Edits to a minibinder against recombination protein RecR

The target is recombination protein RecR from Ruegeria pomeroyi.

Target sequence: MAGSTKDIDALIELMARLPGLGPRSARRAVLHLIRKRALLLTPLADLMGQVAATARECLNCGNVGTSDICDICTDERRATGELCVVEDVADLWAMERSGVFKGRYHVLGGTLSALDGVGPDELRIPRLADRVTAEAISEVILALNATIDGQTTAHYIADQLGGRVRLTSLAQGVPIGGELDYLDDGTISAAMRARKEL

Starting binder sequence: GAREALKKIIELLEQAHNTKDPGEKQRLIDEISRDYARFFREYPDSKELEYAKMYRGMFEPNIAN

Folding the sequences together gives this model.
């Protein structure tokens, strides 16, 4: 290897740790950024620094933004009484891209998992129960993974909230589990319209 | 132990969820039901007990029926 490339190699190694990137793709991306240093690399690095300094999870719902309470939770127009429960933020953002849902969200942070030691307290399930009462929620819409852990999580939530609030689940046949962000807007819209009582 | 017994139940739940053959699904449902009965009898004081209850709560209305 010619010259000192220590920082470039370290950047490639960090980039290769991202989901969906391998060592070859990461190297190709870094070399591309270097070729476009002024127009792409510099502004990308500046923005990454700004996001690293300001990104945070909403204390109320777990959405990601730059404020302690996210824009959806502070927007009075979103106080419809409907609360959409998702596994992670990517699902929230996919639902928002669809434009179909006008209420607010609750990000669980995963699903129950006996093998990983993930119980209700490791998820935002106690906070969800508190929000239903505090925000006068009239309907909780479960947009969770259809796997055994996701179904168990949905059932557990239904047991905890039973009788206090209307519970619905997205239509059968929607592939979920952190995968709402791979669905097109039409599919998300149809699933919401066809949601079923629990 | 309790962890291994619960892991087996979860694996059988996955198989029952994914099988298309009604006869094989019913055989899996029957095995899962027996494994739950054994689990609750043999591991009533385990930390896995609360997880087993949560999966059983899902299993009976959604898979076994």
């Amino acid at each position: 290897m010619a010259g000192s490339t220590k920082d470039i190699d370290a950047l490639i190694e960090l980039m290769a740790r991202l989901p969906g990137l391998g060592p070859r793709s990461a190297r190709r991306a870094v070399l591309h950024l270097i070729r476009k240093r002024a127009l792409l690399l510099t502004p990308l690095a500046d923005l990454m620094g700004q996001v690293a300094a300001t990104a945070r999870e909403c204390l109320n719902c777990g959405n990601v933004g730059t404020s302690d309470i996210c824009d959806i939770c502070t927007d009075e127009r979103r106080a419809t009484g409907e609360l959409c429960v998702v596994e992670d933020v990517a699902d929230l953002w996919a639902m928002e891209r669809s434009g179909v849902f006008k209420g607010r969200y609750h990000v669980l942070g995963g699903t129950l998992s006996a093998l990983d030691g993930v119980g209700p307290d490791e998820l935002r399930i106690p906070r969800l129960a508190d929000r239903v009462t505090a925000e006068a929620i009239s309907e909780v819409i479960l947009a969770l993974n259809a796997t055994i852990d996701g179904q168990t999580t949905a059932h557990y939530i239904a047991d905890q909230l039973g009788g206090r609030v209307r519970l619905t689940s997205l239509a059968q046949g929607v592939p979920i589990g952190g995968e709402l962000d791979y669905l097109d807007d039409g599919t998300i819209s149809a699933a919401m319209r066809a949601r079923k009582e629990l | 132990g309790a962890r291994e017994a619960l892991k087996k139940i979860i694996e059988l739940l996955e198989q029952a969820h994914n099988t298309k053959d009604p006869g094989e699904k019913q055989r899996l449902i029957d095995e899962i039901s027996r494994d739950y009965a054994r689990f609750f009898r043999e591991y009533p004081d385990s930390k896995e007990l609360e997880y087993a209850k949560m999966y059983r709560g899902m299993f009976e209305p959604n898979i076994a029926n």

All structures and effects on binding described here are computed, and none has been measured in an experiment.

Trial 1. The starting binder is the first working design. N62S shortens its Asn62, a helix 3 residue that only grazes target Gln151 and His155. Predicted affinity falls sharply. The variant has no reliable placement on the target, and the faint original contact does not explain so large a loss.

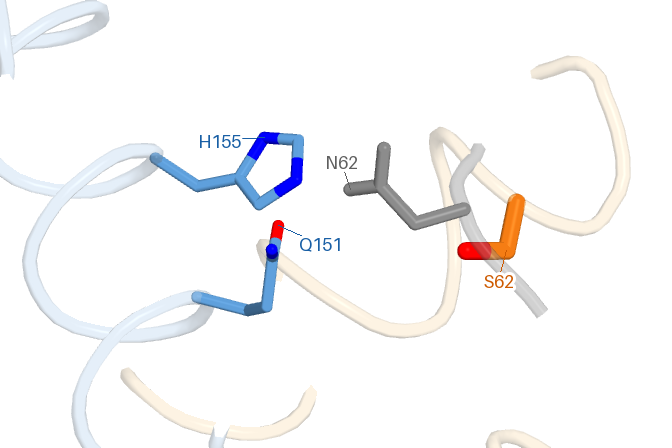
N62S beside target Gln151 and His155, with the old side chain in gray, the new one in orange and target residues in blue. Dashes in these pictures mark polar contacts in a single prediction; the text goes by what most predictions agree on, which may be fewer bonds.

Trial 2. G57H adds an imidazole side chain at binder Gly57 in helix 3, whose backbone hydrogen-bonds to target His155. The edit is predicted to destabilize the complex greatly, and no trustworthy bound structure emerges. A bulky ring may be hard to accommodate where the binder backbone comes so close to the target.

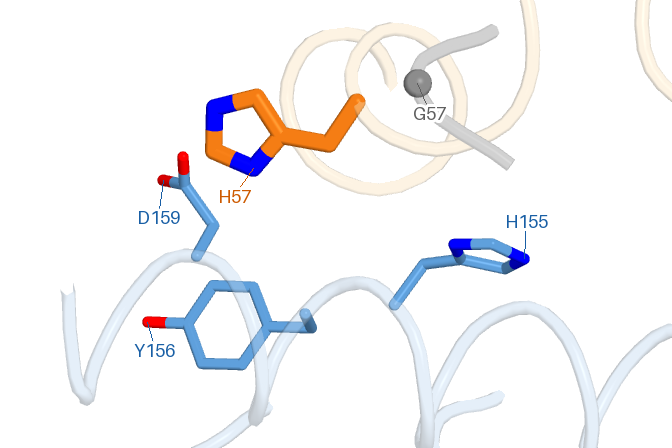
G57H with target His155, Tyr156 and Asp159.

Trial 3. A5Q places a longer, polar side chain at binder Ala5 in helix 1, which has no consistent contact with the target. The variant is a far poorer predicted binder. Its binding mode is uncertain, and the contacts offer no reason for the drop.

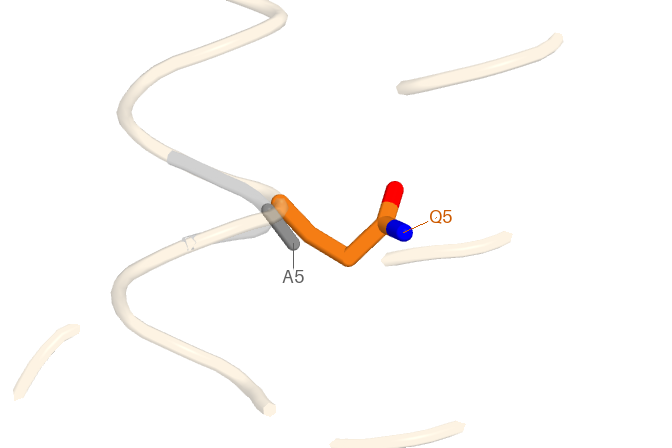
A5Q, with no target residue near enough to be drawn.

Trial 4. G57Q puts a flexible amide side chain on binder Gly57, the backbone partner of target His155. Predicted affinity is essentially unchanged, and the working design keeps glycine. Gln57 makes no steady target contact, while binder Asn62 now packs against and hydrogen-bonds to His155, possibly compensating for the lost backbone bond. Binder Ile10 also loses contact with target Leu115, as does binder Tyr51 with target Gly117.

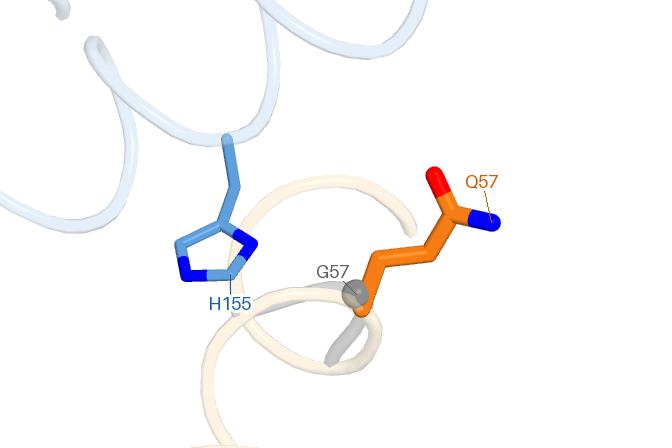
G57Q beside target His155.

Trial 5. M58S substitutes a small hydroxyl side chain for binder Met58 in helix 3, which lies against target Ile148, Gln151, Thr152 and His155. Predicted affinity falls. Ser58 hydrogen-bonds to the Thr152 side chain and the backbone of Gln151 and Thr152, but packs only against Thr152 and His155. Elsewhere, binder His17 loses its hydrogen bond to target Gln151, while binder Tyr51 bonds to the backbone of target Gly119 and binder Met54 reaches target Pro120. In this design, the gains apparently do not make up for the lost packing and the His17 bond.

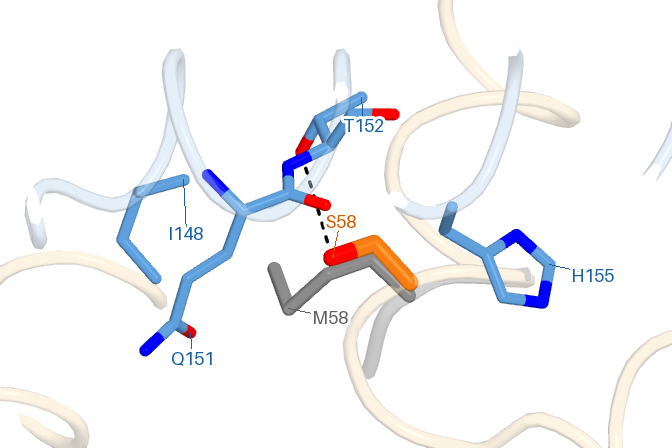
M58S among target Ile148, Gln151, Thr152 and His155.

Trial 6. E14K reverses the charge of binder Glu14, which rests on target Ile148 from helix 1. This is predicted to destabilize the complex severely, leaving no dependable model of the new contacts. The acidic group may matter, although contact with a nonpolar isoleucine does not show why.

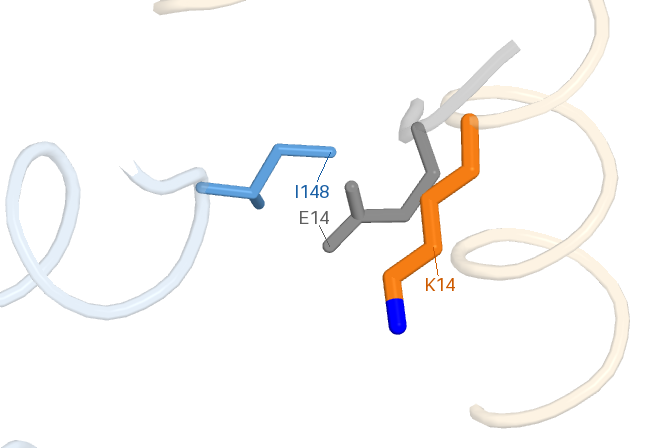
E14K next to target Ile148.

Trial 7. H17L makes binder position 17 in helix 1 aliphatic. His17 touches target Ile148 and hydrogen-bonds to target Gln151 and the backbone of target Ala146. The variant is a slightly better predicted binder and becomes the working design. Leu17 gives up those bonds and packs against target Thr147, Ile148 and Ile176. Nonpolar contact probably suits this isoleucine-bearing patch a little better than hydrogen bonds, which must compete with water.

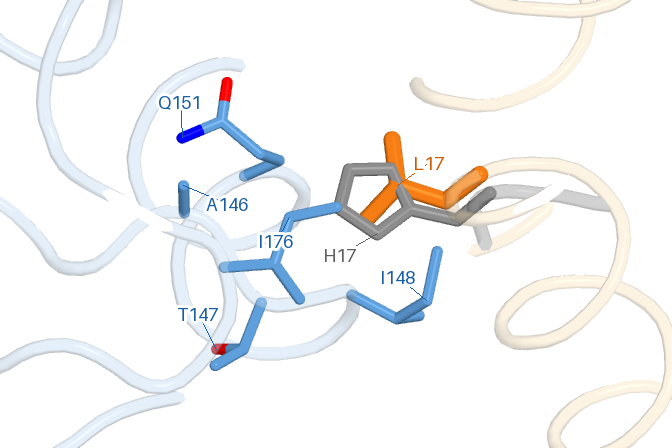
H17L with target Ala146, Thr147, Ile148, Gln151 and Ile176.

Trial 8. R3W introduces an indole ring at binder Arg3, near the start of helix 1. The arginine lies along target Leu115 and hydrogen-bonds to its backbone. Predicted affinity falls steeply, and the binder cannot be positioned with confidence. A broad, rigid tryptophan presumably cannot reproduce the reach and bonding geometry of arginine.

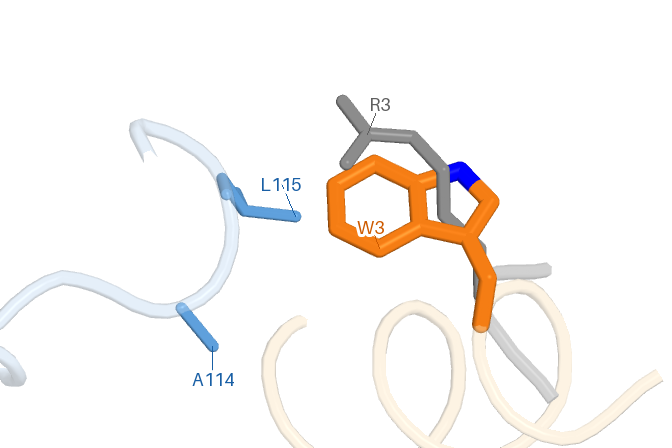
R3W beside target Ala114 and Leu115.

Trial 9. Y51F removes the hydroxyl from binder Tyr51 in helix 3. In the working design, this residue contacts target Ser113, Ala114, Gly117 and Val118 and hydrogen-bonds to the Gly117 backbone. The edit is predicted to stabilize the complex slightly and is carried forward. Phe51 retains that packing and also meets target Gly119. The ring seems to be what counts against this stretch of mostly small residues, while the hydroxyl is dispensable.

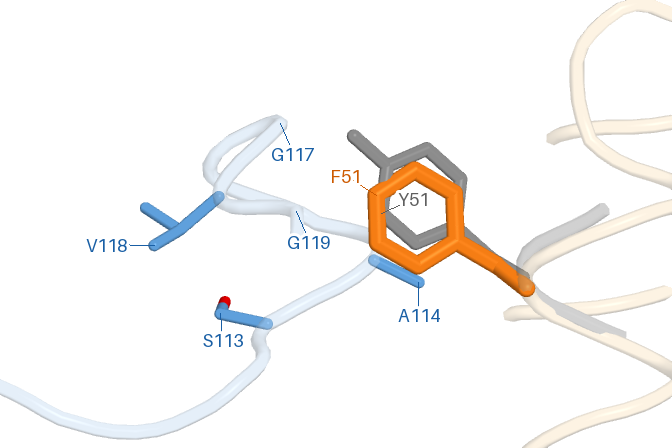
Y51F against target Ser113, Ala114, Gly117, Val118 and Gly119.

Trial 10. L6I moves the side-chain branch of binder Leu6, a helix 1 residue touching target Ala114. Predicted affinity holds level, so leucine stays. Ile6 also touches Ala114, and binder Ile10 picks up contact with target Leu115. Either aliphatic shape appears adequate here.

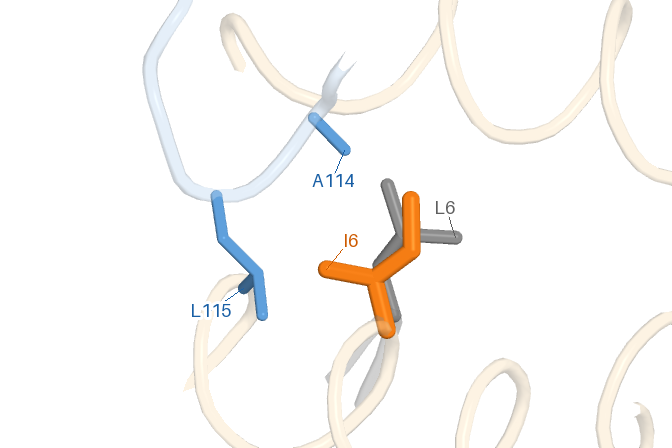
L6I near target Ala114 and Leu115.

Trial 11. L17F enlarges binder Leu17, whose packing in the current working design is confined to target Ile148. The variant is about as good a predicted binder and is not adopted. Phe17 spreads over target Ala146, Ile148, Gln151 and Ile176, but binder Arg3 loses its bond to the backbone of target Leu115. These changes may cancel, or leucine may already supply the useful nonpolar contact.

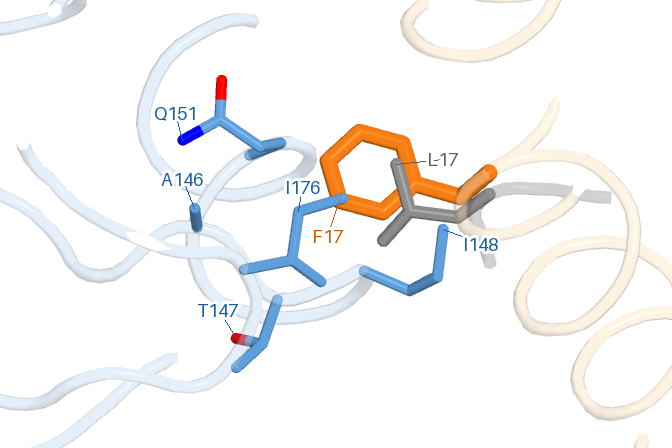
L17F with target Ala146, Thr147, Ile148, Gln151 and Ile176.

Trial 12. M58S is made again, now in a binder carrying Leu17 and Phe51, where Met58 still contacts target Ile148, Gln151, Thr152 and His155. Predicted affinity scarcely moves, and methionine is retained. Ser58 hydrogen-bonds to Thr152 and packs against it and His155. Binder Asn62 gains contact with target Gln151, while binder Met54 loses target Leu112. The cost of serine seems to depend on the surrounding sequence, perhaps because there is no longer a His17 hydrogen bond to lose.

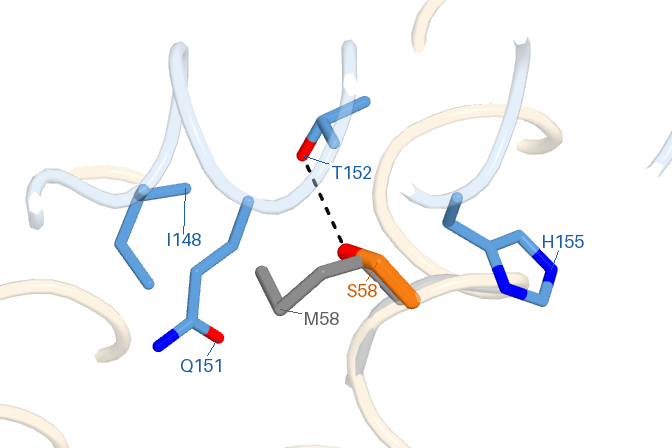
M58S beside target Ile148, Gln151, Thr152 and His155.

Trial 13. G57T installs a beta-branched residue at binder Gly57, where the backbone bonds to target His155. The result is a poorer predicted binder. Thr57 lacks that bond and merely brushes target Asp159. Binder Asn62 bonds to and packs against His155, binder Tyr55 adds packing with target Asp149, and binder Met54 parts from target Leu112. The added bulk probably shifts how helix 3 sits on the target.

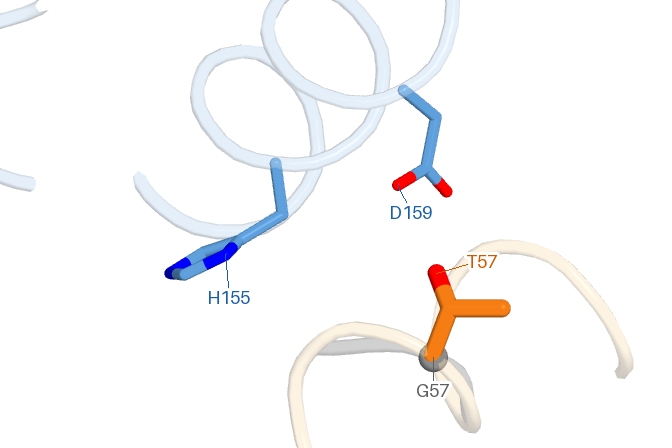
G57T with target His155 and Asp159.

Trial 14. E14L offers target Ile148 a hydrophobic neighbor in place of binder Glu14, which packs against it. A large fall in predicted affinity follows, with no well-defined bound arrangement. Since lysine and leucine are both very costly, glutamate likely contributes something beyond packing, though the contacts do not reveal what.

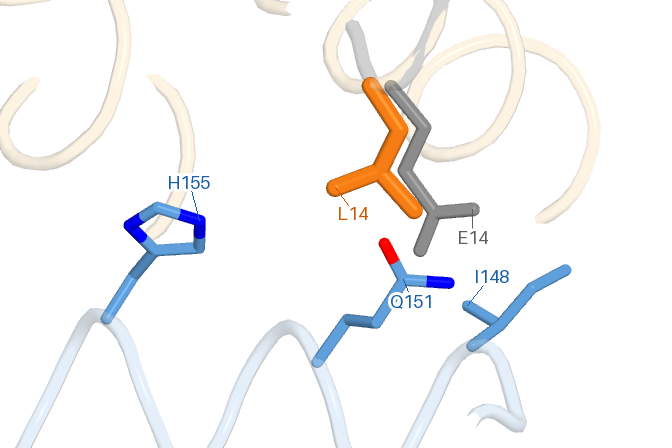
E14L with target Ile148, Gln151 and His155, the old binder being superposed on the new pose.

Trial 15. M54V shortens and branches binder Met54 in helix 3, which spans target Leu112, Pro120 and Tyr156. The edit is predicted to destabilize the complex strongly, and the valine's contacts cannot be reliably assigned. Valine is probably too short to bridge these hydrophobic residues, and it is also less favorable in a helix.

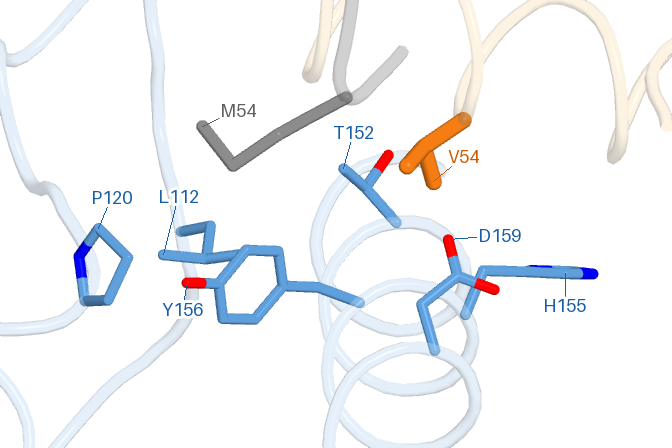
M54V among target Leu112, Pro120, Thr152, His155, Tyr156 and Asp159.

Trial 16. G57Q is repeated on the current working design, whose Gly57 backbone still bonds to target His155. Predicted affinity falls. Gln57 instead packs against and hydrogen-bonds to target Asp159. Binder Pro61 and Asn62 close on His155, the latter with a hydrogen bond, while binder Arg3 loses its bond to target Leu115. Glutamine is neutral in trial 4, so rearranged contacts seem to offset the loss of glycine's backbone bond only in some sequences.

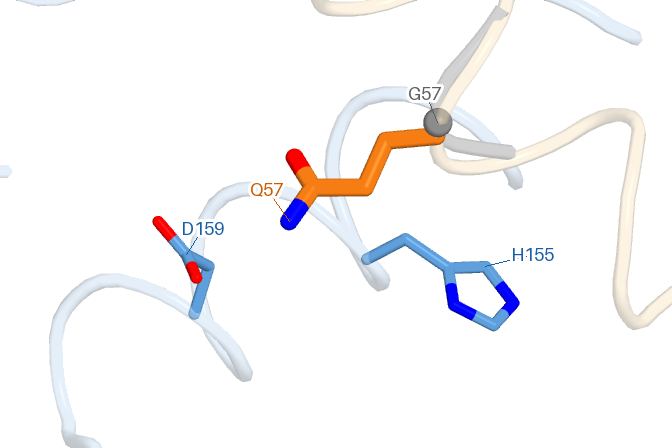
G57Q near target His155 and Asp159.

Trial 17. L13V trims binder Leu13, a helix 1 residue in contact with target Ile148. The variant is a poorer predicted binder. Val13 hardly reaches Ile148, and binder Leu17, a helical turn away, loses its own contact with that residue. Leucine's length probably helps keep this nonpolar cluster together.

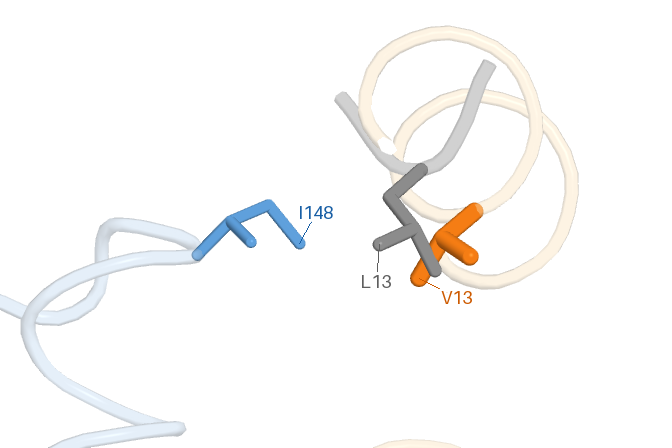
L13V beside target Ile148.

Trial 18. L17M exchanges binder Leu17, which sits against target Ile148, for an unbranched hydrophobic residue. There is no appreciable change in predicted affinity, and leucine remains. Met17 touches target Thr147, Ile148 and Gln151. Together with the phenylalanine result, this suggests that nonpolar character matters more here than exact shape.

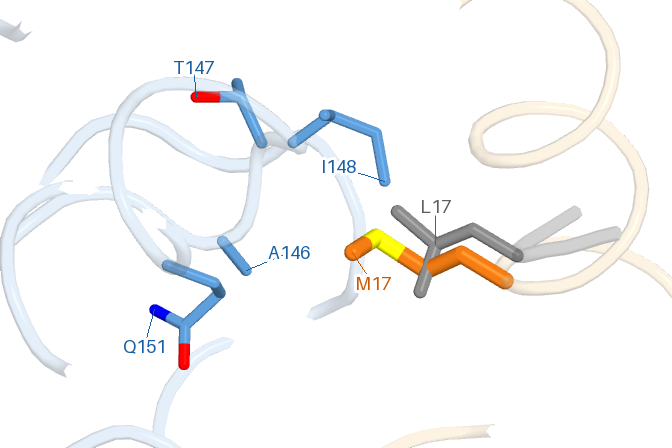
L17M with target Ala146, Thr147, Ile148 and Gln151.

Trial 19. P61S replaces binder Pro61 in helix 3, which makes only glancing contact with target His155. Predicted affinity rises, and the edit joins the working design. Ser61 likewise only skims His155, but neighboring binder Asn62 gains a hydrogen bond to target Gln151. The benefit is probably indirect: removing the proline ring restores a backbone NH and may let this part of the helix position Asn62 better.

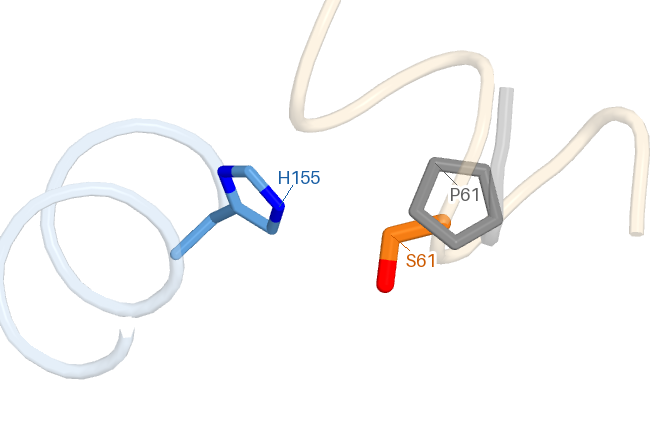
P61S next to target His155.

The best design overall combines H17L, Y51F and P61S. It is a far better predicted binder than the starting design, and its interface is modelled with confidence.

Final binder sequence: GAREALKKIIELLEQALNTKDPGEKQRLIDEISRDYARFFREYPDSKELEFAKMYRGMFESNIAN

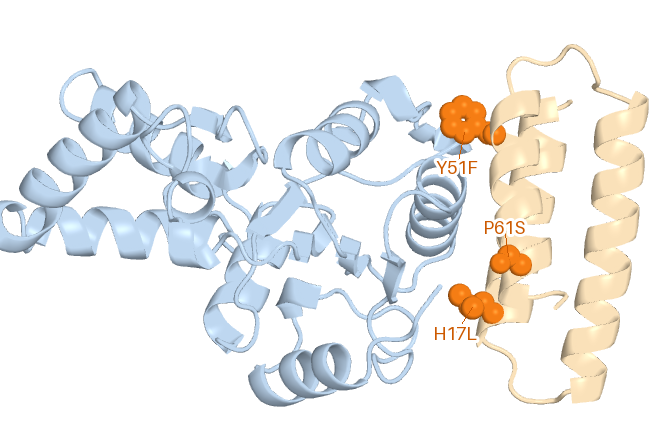
The whole final complex, with the target in pale blue, the binder in pale orange and the side chains changed by H17L, Y51F and P61S as orange spheres.

The predictions favor a binder whose helix 1 presents nonpolar side chains to target Ile148. Leucine is preferred to valine at binder position 13, while leucine, phenylalanine and methionine serve about equally at position 17. Binder Glu14 is best kept beside them. At the start of the same helix, binder Arg3 and Lys7 pack against target Leu115, with the arginine also bonding to its backbone.

On helix 3, the predictions favor phenylalanine at binder position 51 against the target stretch from Ser113 to Gly119, a long hydrophobic methionine at 54 against target Leu112, Pro120 and Tyr156, and glycine at 57 for the backbone bond to target His155. Methionine is the safer choice at 58, and serine is preferred to proline at 61, beside an Asn62 that bonds to target Gln151. Binder Tyr55 links the two target patches by packing and by hydrogen bonds to Asp149 and the Ala114 backbone, although no trial tests it.

The edits to avoid, by these predictions, are those that shorten binder Leu13, Met54 or Asn62, add bulk at Gly57, put tryptophan at position 3, or replace Glu14 with lysine or leucine. Glutamine at binder position 5 is also strongly disfavored, even though the alanine it replaces has no steady contact with the target.